Redesigning a minibinder for a Nocardioides anti-sigma factor antagonist

The target was an anti-sigma factor antagonist from Nocardioides, possibly a single domain of the protein.

Target sequence: MQFSLQSTVTPPDVTLELSGELDIFTADQVSREVDRALWSGCRRALLDTSEVTFVDASALGVLARARDLMRSCAGTMEIVSFSPVVLRLCLLTGLSSLLSDPPKAAVAS

Starting binder sequence: NRIREFVDEVIEQVDDEEEKEELRELFGNAFNAEERYRRRGGGDPDEVRERVRFQLYDLAENVEEVIEERRRQ

This is the structural model for those sequences.
């Protein structure tokens, strides 16, 4: 499965659509797009991983660090759509904070 | 390899056999990817190794915390 990244900028949001395999190099591409979006004034990064078929441990780590960077810039990053593999691995490794809070925004109303 | 040994020790602490196997696959994929990229020379192989090691160590610590949290319940 070939990796693919599609970036859609709608300030203050950037949406990154991912497909294929996430490893340290392809996760770095995601991180660089997040950096670029920050530079363009975006402060909310939304990752769609519904077509991701493979994730290794290092990719999860890169994404977590990218989220920390976003937060240090008063922004946010979250995975808003998950393939089953992404969901399961985040739960197993205690990284559920990378997953978007499920639509808990409705709870605040 | 000290990182690999640590990861193996953490995984052995997991009670559920299915979860052990899933974690072995998750970490194994990253170790295999590091070796593949190191050999292909897609960048500085020492930098790739250190980045992968850093991420795997952090993730294994997270798994340890999950195990401890479950045992407190």
């Amino acid at each position: 499965m070939q990796f693919s990244l599609q970036s859609t900028v709608t300030p203050p949001d950037v949406t990154l659509e991912l497909s294929g395999e996430l490893d340290i190099f392809t996760a770095d591409q995601v991180s660089r797009e997040v950096d670029r979006a920050l530079w363009s004034g975006c402060r909310r990064a939304l990752l769609d991983t519904s077509e991701v078929t493979f994730v290794d441990a290092s990719a999860l780590g890169v994404l977590a660090r990218a989220r920390d960077l976003m937060r240090s810039c008063a922004g946010t990053m979250e995975i808003v759509s998950f393939s089953p593999v992404v969901l399961r691995l985040c739960l197993l490794t205690g990284l559920s904070s990378l997953l978007s809070d499920p639509p808990k925004a409705a709870v605040a109303s | 390899n000290r990182i690999r040994e640590f990861v193996d020790e953490v995984i052995e602490q997991v009670d559920d056999e299915e979860e052990k196997e899933e974690l072995r696959e998750l970490f194994g994929n990253a170790f295999n990817a590091e070796e593949r990229y190191r050999r292909r020379g897609g960048g500085d192989p020492d930098e790739v190794r250190e980045r992968v090691r850093f991420q795997l160590y952090d993730l294994a610590e997270n798994v340890e915390e999950v195990i401890e949290e479950r045992r407190r319940q």

The 73-residue binder rested its second and third helices against the target. Its Leu26, Phe27, Leu56 and Leu59 gathered around target Ala57. On one flank, binder Glu19 and Glu22 formed salt bridges with target Arg88; on the other, binder Tyr37 and Arg51 engaged the target between Asp23 and Asp28. All structures and outcomes described here were computed rather than measured.

1. Should Y37Q and E47R be made, recognition of the target was predicted to improve. Binder Tyr37 had hydrogen-bonded to target Asp23 and touched Phe25, whereas glutamine kept only the Phe25 contact. Binder position 47 made no steady contact before or after, although Leu59 newly reached target Leu60. These contacts did not clearly explain the gain. With both edits, this candidate became the current lead.

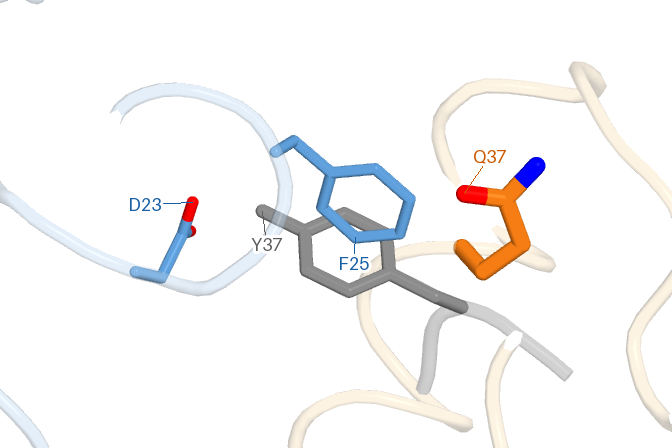
Y37Q beside target Asp23 and Phe25, with the old side chain gray, the new one orange and target residues blue. The close-ups each come from a single predicted structure, whose polar contacts are dashed; the discussion ignores those that don't recur across predictions.

2. It seemed that F27W and N29H, placed in the current lead, were highly unfavorable to predicted binding. In the binder's second helix, Phe27 had lain against target Ala57, and Asn29 against target Phe54. The larger rings may have crowded these sites, but the candidate could not be placed reliably, and both edits were dropped.

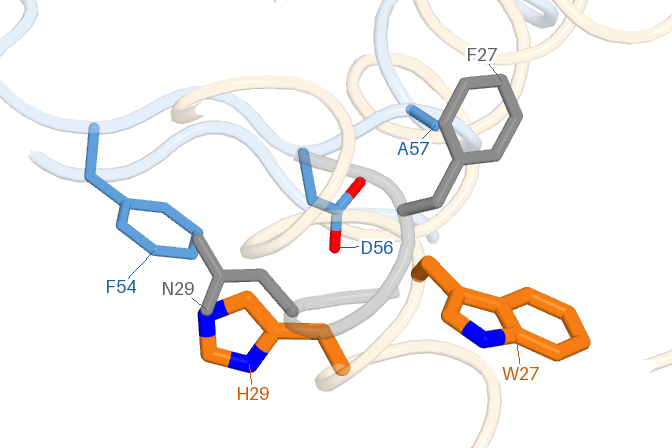
F27W and N29H overlaid on the earlier pose, near target Phe54, Asp56 and Ala57.

3. The candidate with E22G, A33L and V52L behaved as a compromised binder in the model. Glycine surrendered binder Glu22's salt bridge to target Arg88 and its contact with Leu92, and may have loosened the helix. Binder Leu33 gained contact with target Phe25, but Leu52 only grazed target Ile24, which valine had met firmly. The losses apparently outweighed the gains, and the lead stood.

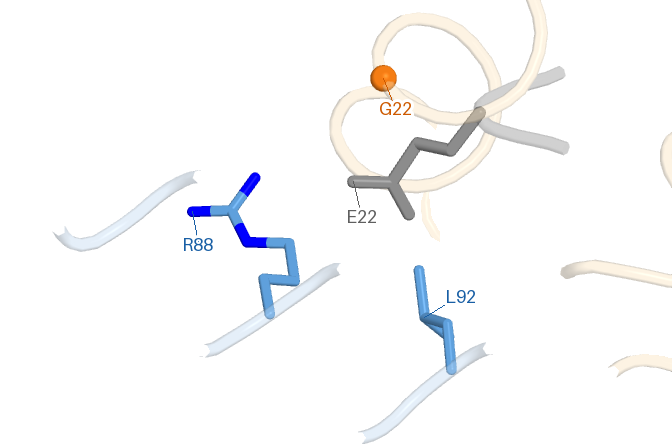
E22G beside target Arg88 and Leu92.

4. Under L26K and V63Q, the modelled interface became far weaker, with no dependable arrangement of the chains. Binder Leu26 had nestled among target Asp56, Ala57, Leu60 and Leu89, while Val63 had touched target Thr93. Burying a charge at position 26 was a plausible cost, though the glutamine could have contributed. Neither edit was kept.

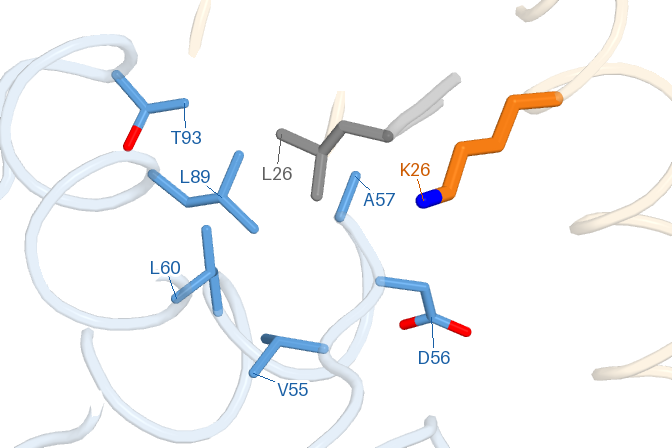
L26K overlaid on the earlier pose, among target Val55, Asp56, Ala57, Leu60, Leu89 and Thr93.

5. The predicted outcome of N29F and Q55R was a large loss of binding. Binder Asn29 had adjoined target Phe54, and Gln55 had fitted against target Ser58, Gly61 and Val62, hydrogen-bonding to the Val62 backbone. Both replacements were bulkier and perhaps lacked room, but no trustworthy pose emerged to show it. The lead was unchanged.

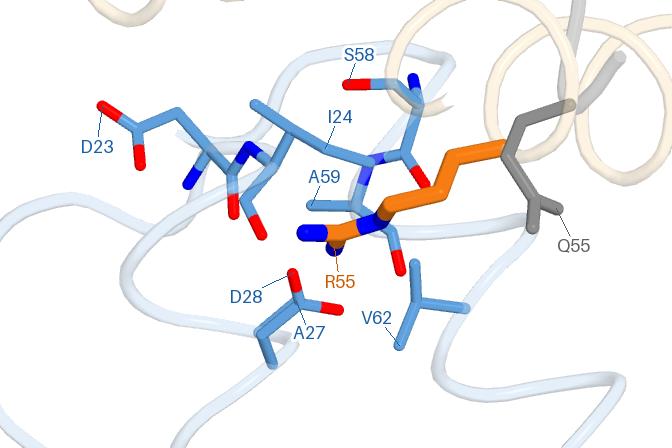
Q55R overlaid on the earlier pose, near target Asp23, Ile24, Asp28, Ser58 and Val62.

6. Per the model, L26M and F27I probably impaired recognition severely, leaving the binder's position uncertain. Binder Leu26 and Phe27 had both met target Ala57. Since the rejected replacements were also hydrophobic, shape may have mattered here as well as nonpolar character.

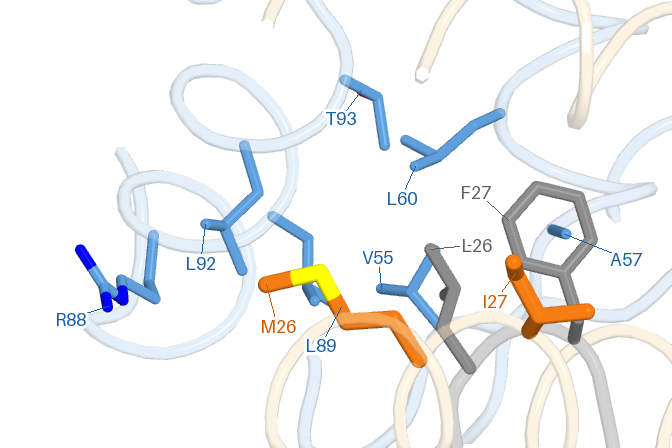
L26M and F27I overlaid on the earlier pose, near target Ala57, Leu60 and Leu89.

7. Should L23M and L56R be made, recognition was expected to deteriorate sharply. Binder Leu23 had only brushed target Leu92 and Thr93, while Leu56 had rested on target Ala57 and Ser58. A long, charged arginine may have suited that close approach poorly, but without a credible pose the edits could not be judged separately. Both were discarded.

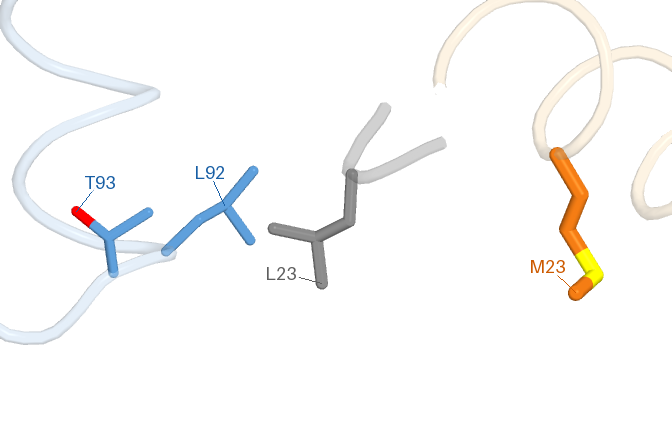
L23M overlaid on the earlier pose, beside target Leu92 and Thr93.

8. It seemed that L26F and L56A were favorable to predicted binding. Binder Phe26 retained the backbone hydrogen bond to target Ala57 and turned toward target Val85, Leu89 and Leu92, a nonpolar patch suited to an aromatic ring. Binder Ala56 gave up leucine's contacts with target Ala57 and Ser58, while Leu23 settled against target Leu92. The smaller residue may have made room for the larger. Both entered the current lead.

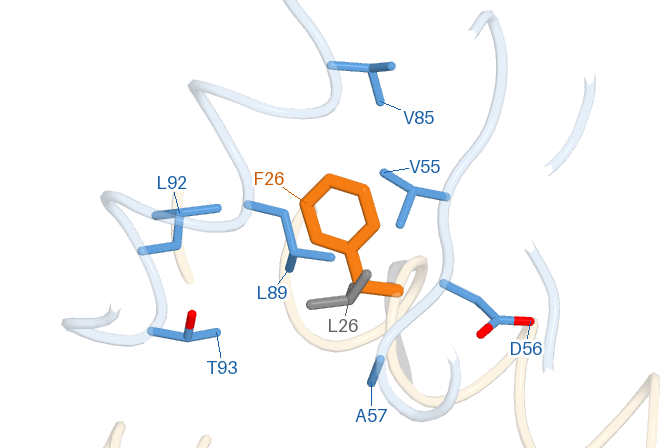
L26F near target Ala57, Val85, Leu89 and Leu92.

9. The candidate with E19D and A60K behaved as a severely compromised binder in the prediction, finding no reliable placement. Binder Glu19 had touched target Leu92, whereas Ala60, in the third helix, had made no steady contact. The contacts offered no clear explanation, and the lead stood.

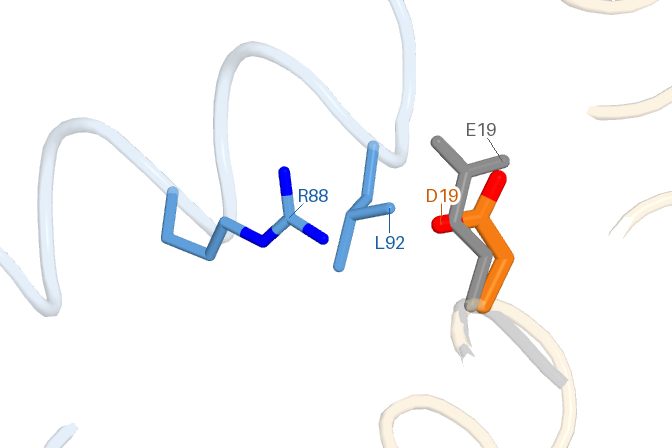
E19D overlaid on the earlier pose, beside target Arg88 and Leu92.

10. Under E19L, A30K and F54H, the computed interface became much weaker and its geometry uncertain. Binder Glu19 had met target Leu92, Ala30 had sat against target Asp56 and Ser58, and Phe54 against target Arg65. Lysine may have been too large for the alanine's site, although any of the three could have been responsible. None was retained.

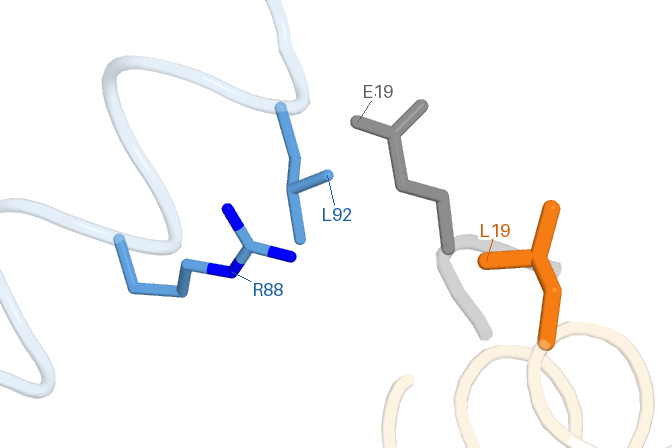
E19L overlaid on the earlier pose, beside target Arg88 and Leu92.

11. The predicted outcome of E19D and R51L was no real change in binding. Binder Asp19 added a salt bridge to target Arg88, while Leu51 kept contact with target Ile24 but lost arginine's bridge to Asp28. Gain and loss may have cancelled, and the lead stayed. The tolerance of Asp19 cast suspicion on A60K in candidate 9.

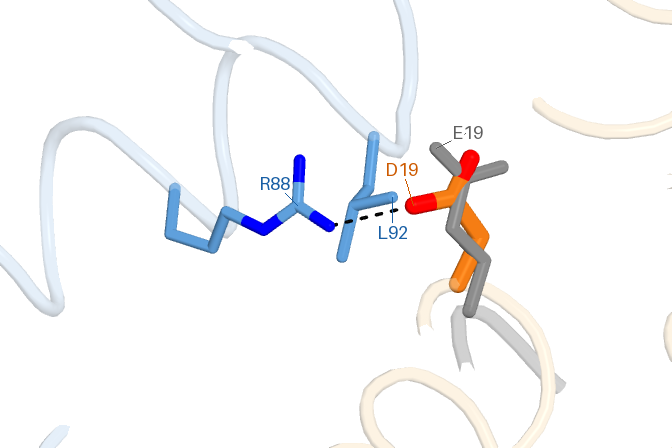
E19D beside target Arg88 and Leu92.

12. Per the model, V52I and Q55V probably impaired recognition. Binder Ile52 added target Ser58 to its Ile24 contact, but Val55 no longer reached target Val62 as glutamine had. Binder Phe26 also moved from target Val85 and Leu92 toward Asp56, Ala57 and Leu60. The pair perhaps fitted this pose less well and was not adopted.

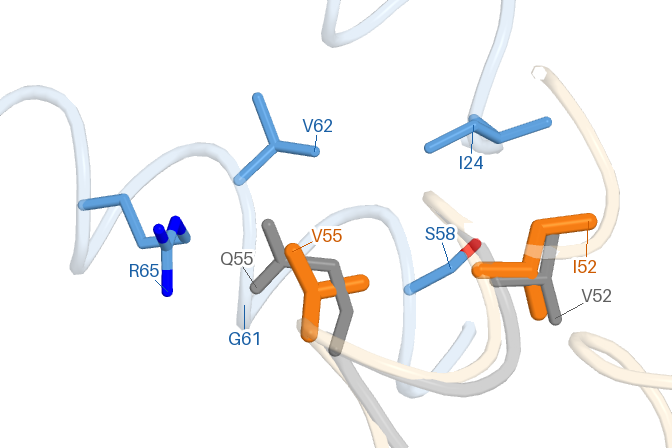
V52I and Q55V near target Ile24, Ser58, Gly61, Val62 and Arg65.

13. Should E19D and D58S be made, recognition was predicted to continue essentially unaltered. Binder Asp19 again paired with target Arg88, and position 58 made no steady contact as either residue. Binder Phe54 lost target Arg65, and Phe26 shifted toward target Val55, Asp56 and Ala57. The extra salt bridge brought no net advantage, so the lead remained.

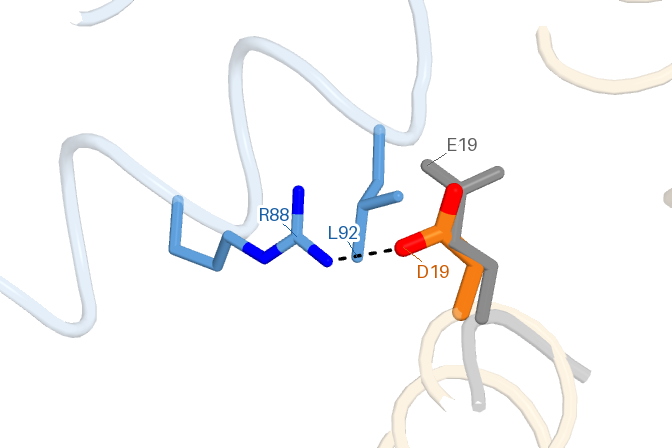
E19D next to target Arg88 and Leu92.

14. It seemed that F26M and R51L were very unfavorable to predicted binding, and no convincing complex formed. Binder Phe26 had covered target Val85, Leu89 and Leu92, and Arg51 had bridged to target Asp28. Because R51L had been tolerated in candidate 11, the flexible methionine, also present in candidate 6, was the likelier cause. Both edits were dropped.

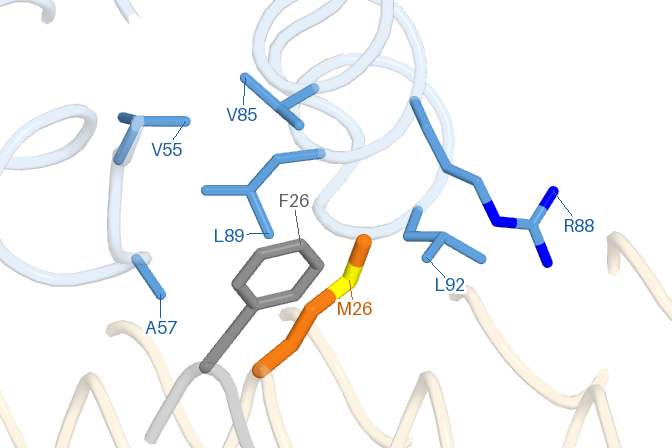
F26M near target Ala57, Val85, Leu89 and Leu92.

15. The candidate with E22L and D58S behaved as a greatly improved binder in the model. Binder Leu22 exchanged the Arg88 salt bridge and Leu92 contact for packing against target Phe54, Arg88 and Leu89. Binder Glu25 also reached target Phe54, while Phe26 moved toward target Val55 and Asp56. Ser58 of the binder still made no steady contact and had appeared neutral in candidate 13, so leucine probably drove the gain by covering nonpolar surface. Both edits joined the current lead.

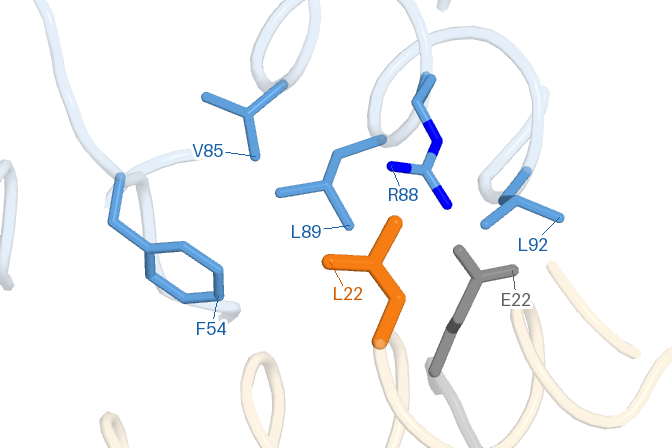
E22L among target Phe54, Val85, Arg88, Leu89 and Leu92.

16. Under E19D, R51L and Q55V, the modelled interface became stronger, and the binder shifted. Its Asp19 bridged to target Arg88. Its Leu51 left target Ile24 and Asp28 for Ser58, Gly61, Val62 and Arg65, roughly glutamine's former site, while its Val55 moved to target Ala57 and Thr93. Binder Arg47 took over the Asp28 salt bridge. None of these edits had improved an earlier candidate, so the benefit apparently depended on their combination or the altered lead. All three were carried forward.

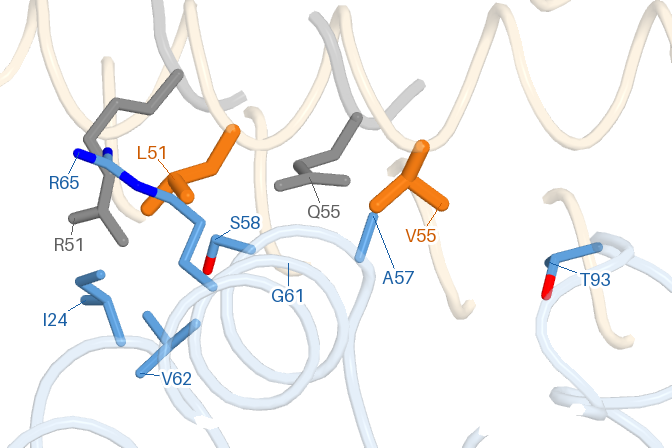
R51L and Q55V, with the old binder overlaid on the new pose, near target Ile24, Ala57, Ser58, Gly61, Val62, Arg65 and Thr93.

17. The predicted outcome of F26E, Q37Y and F54A was a large loss of binding. Binder Glu26 kept the backbone bond to target Ala57 but lost packing against Val55, Ala57, Leu60 and Thr93, and placed its charge near Asp56. Binder Ala54 abandoned target Ala64 and Leu95. Binder Tyr37 met target Ile24 and Phe25 more fully than glutamine, but apparently could not offset the loss of two rings. The lead stood.

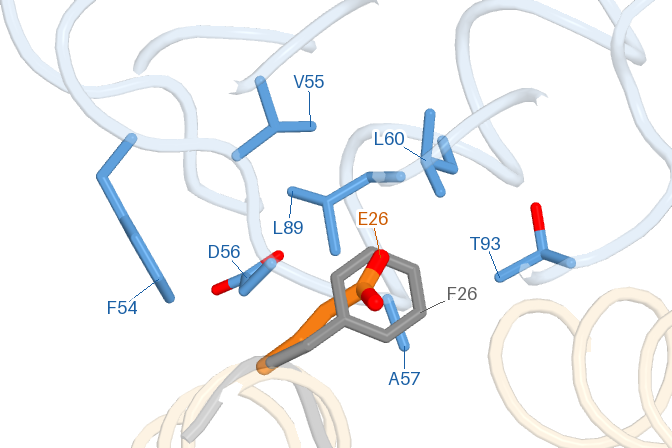
F26E among target Phe54, Val55, Asp56, Ala57, Leu60, Leu89 and Thr93.

Candidate 16 was the best design overall, with predicted binding far better than at the start and a confidently modelled interface. It carried E19D, E22L, L26F, Y37Q, E47R, R51L, Q55V, L56A and D58S.

Final binder sequence: NRIREFVDEVIEQVDDEEDKELLREFFGNAFNAEERQRRRGGGDPDRVRELVRFVAYSLAENVEEVIEERRRQ

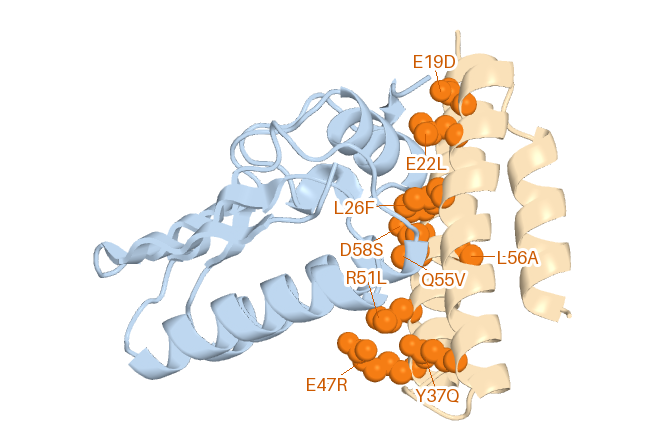
The final complex, with the target pale blue, the binder pale orange and side chains that differ from the start as orange spheres.

The predictions favored a well-fitted hydrophobic center: binder Phe26 against target Val55, Ala57, Leu60 and Leu89, with Leu22 covering target Phe54 and Leu89. In the final pose, they favored nonpolar residues along the third helix, with binder Leu51 against target Gly61 and Val62, Val55 against Ala57 and Thr93, and Phe54 against Ala64 and Leu95. Polar contacts lay around this center, where binder Asp19 and Arg47 paired with target Arg88 and Asp28, and binder Ser58 and Asn62 hydrogen-bonded to the target backbone from Leu91 to Thr93. The predictions disfavored candidates with charge or methionine at binder position 26, glycine at 22, replacements for Phe27, rings at 29, or long basic residues at 30, 55, 56 or 60, although each of these was tested only alongside other edits.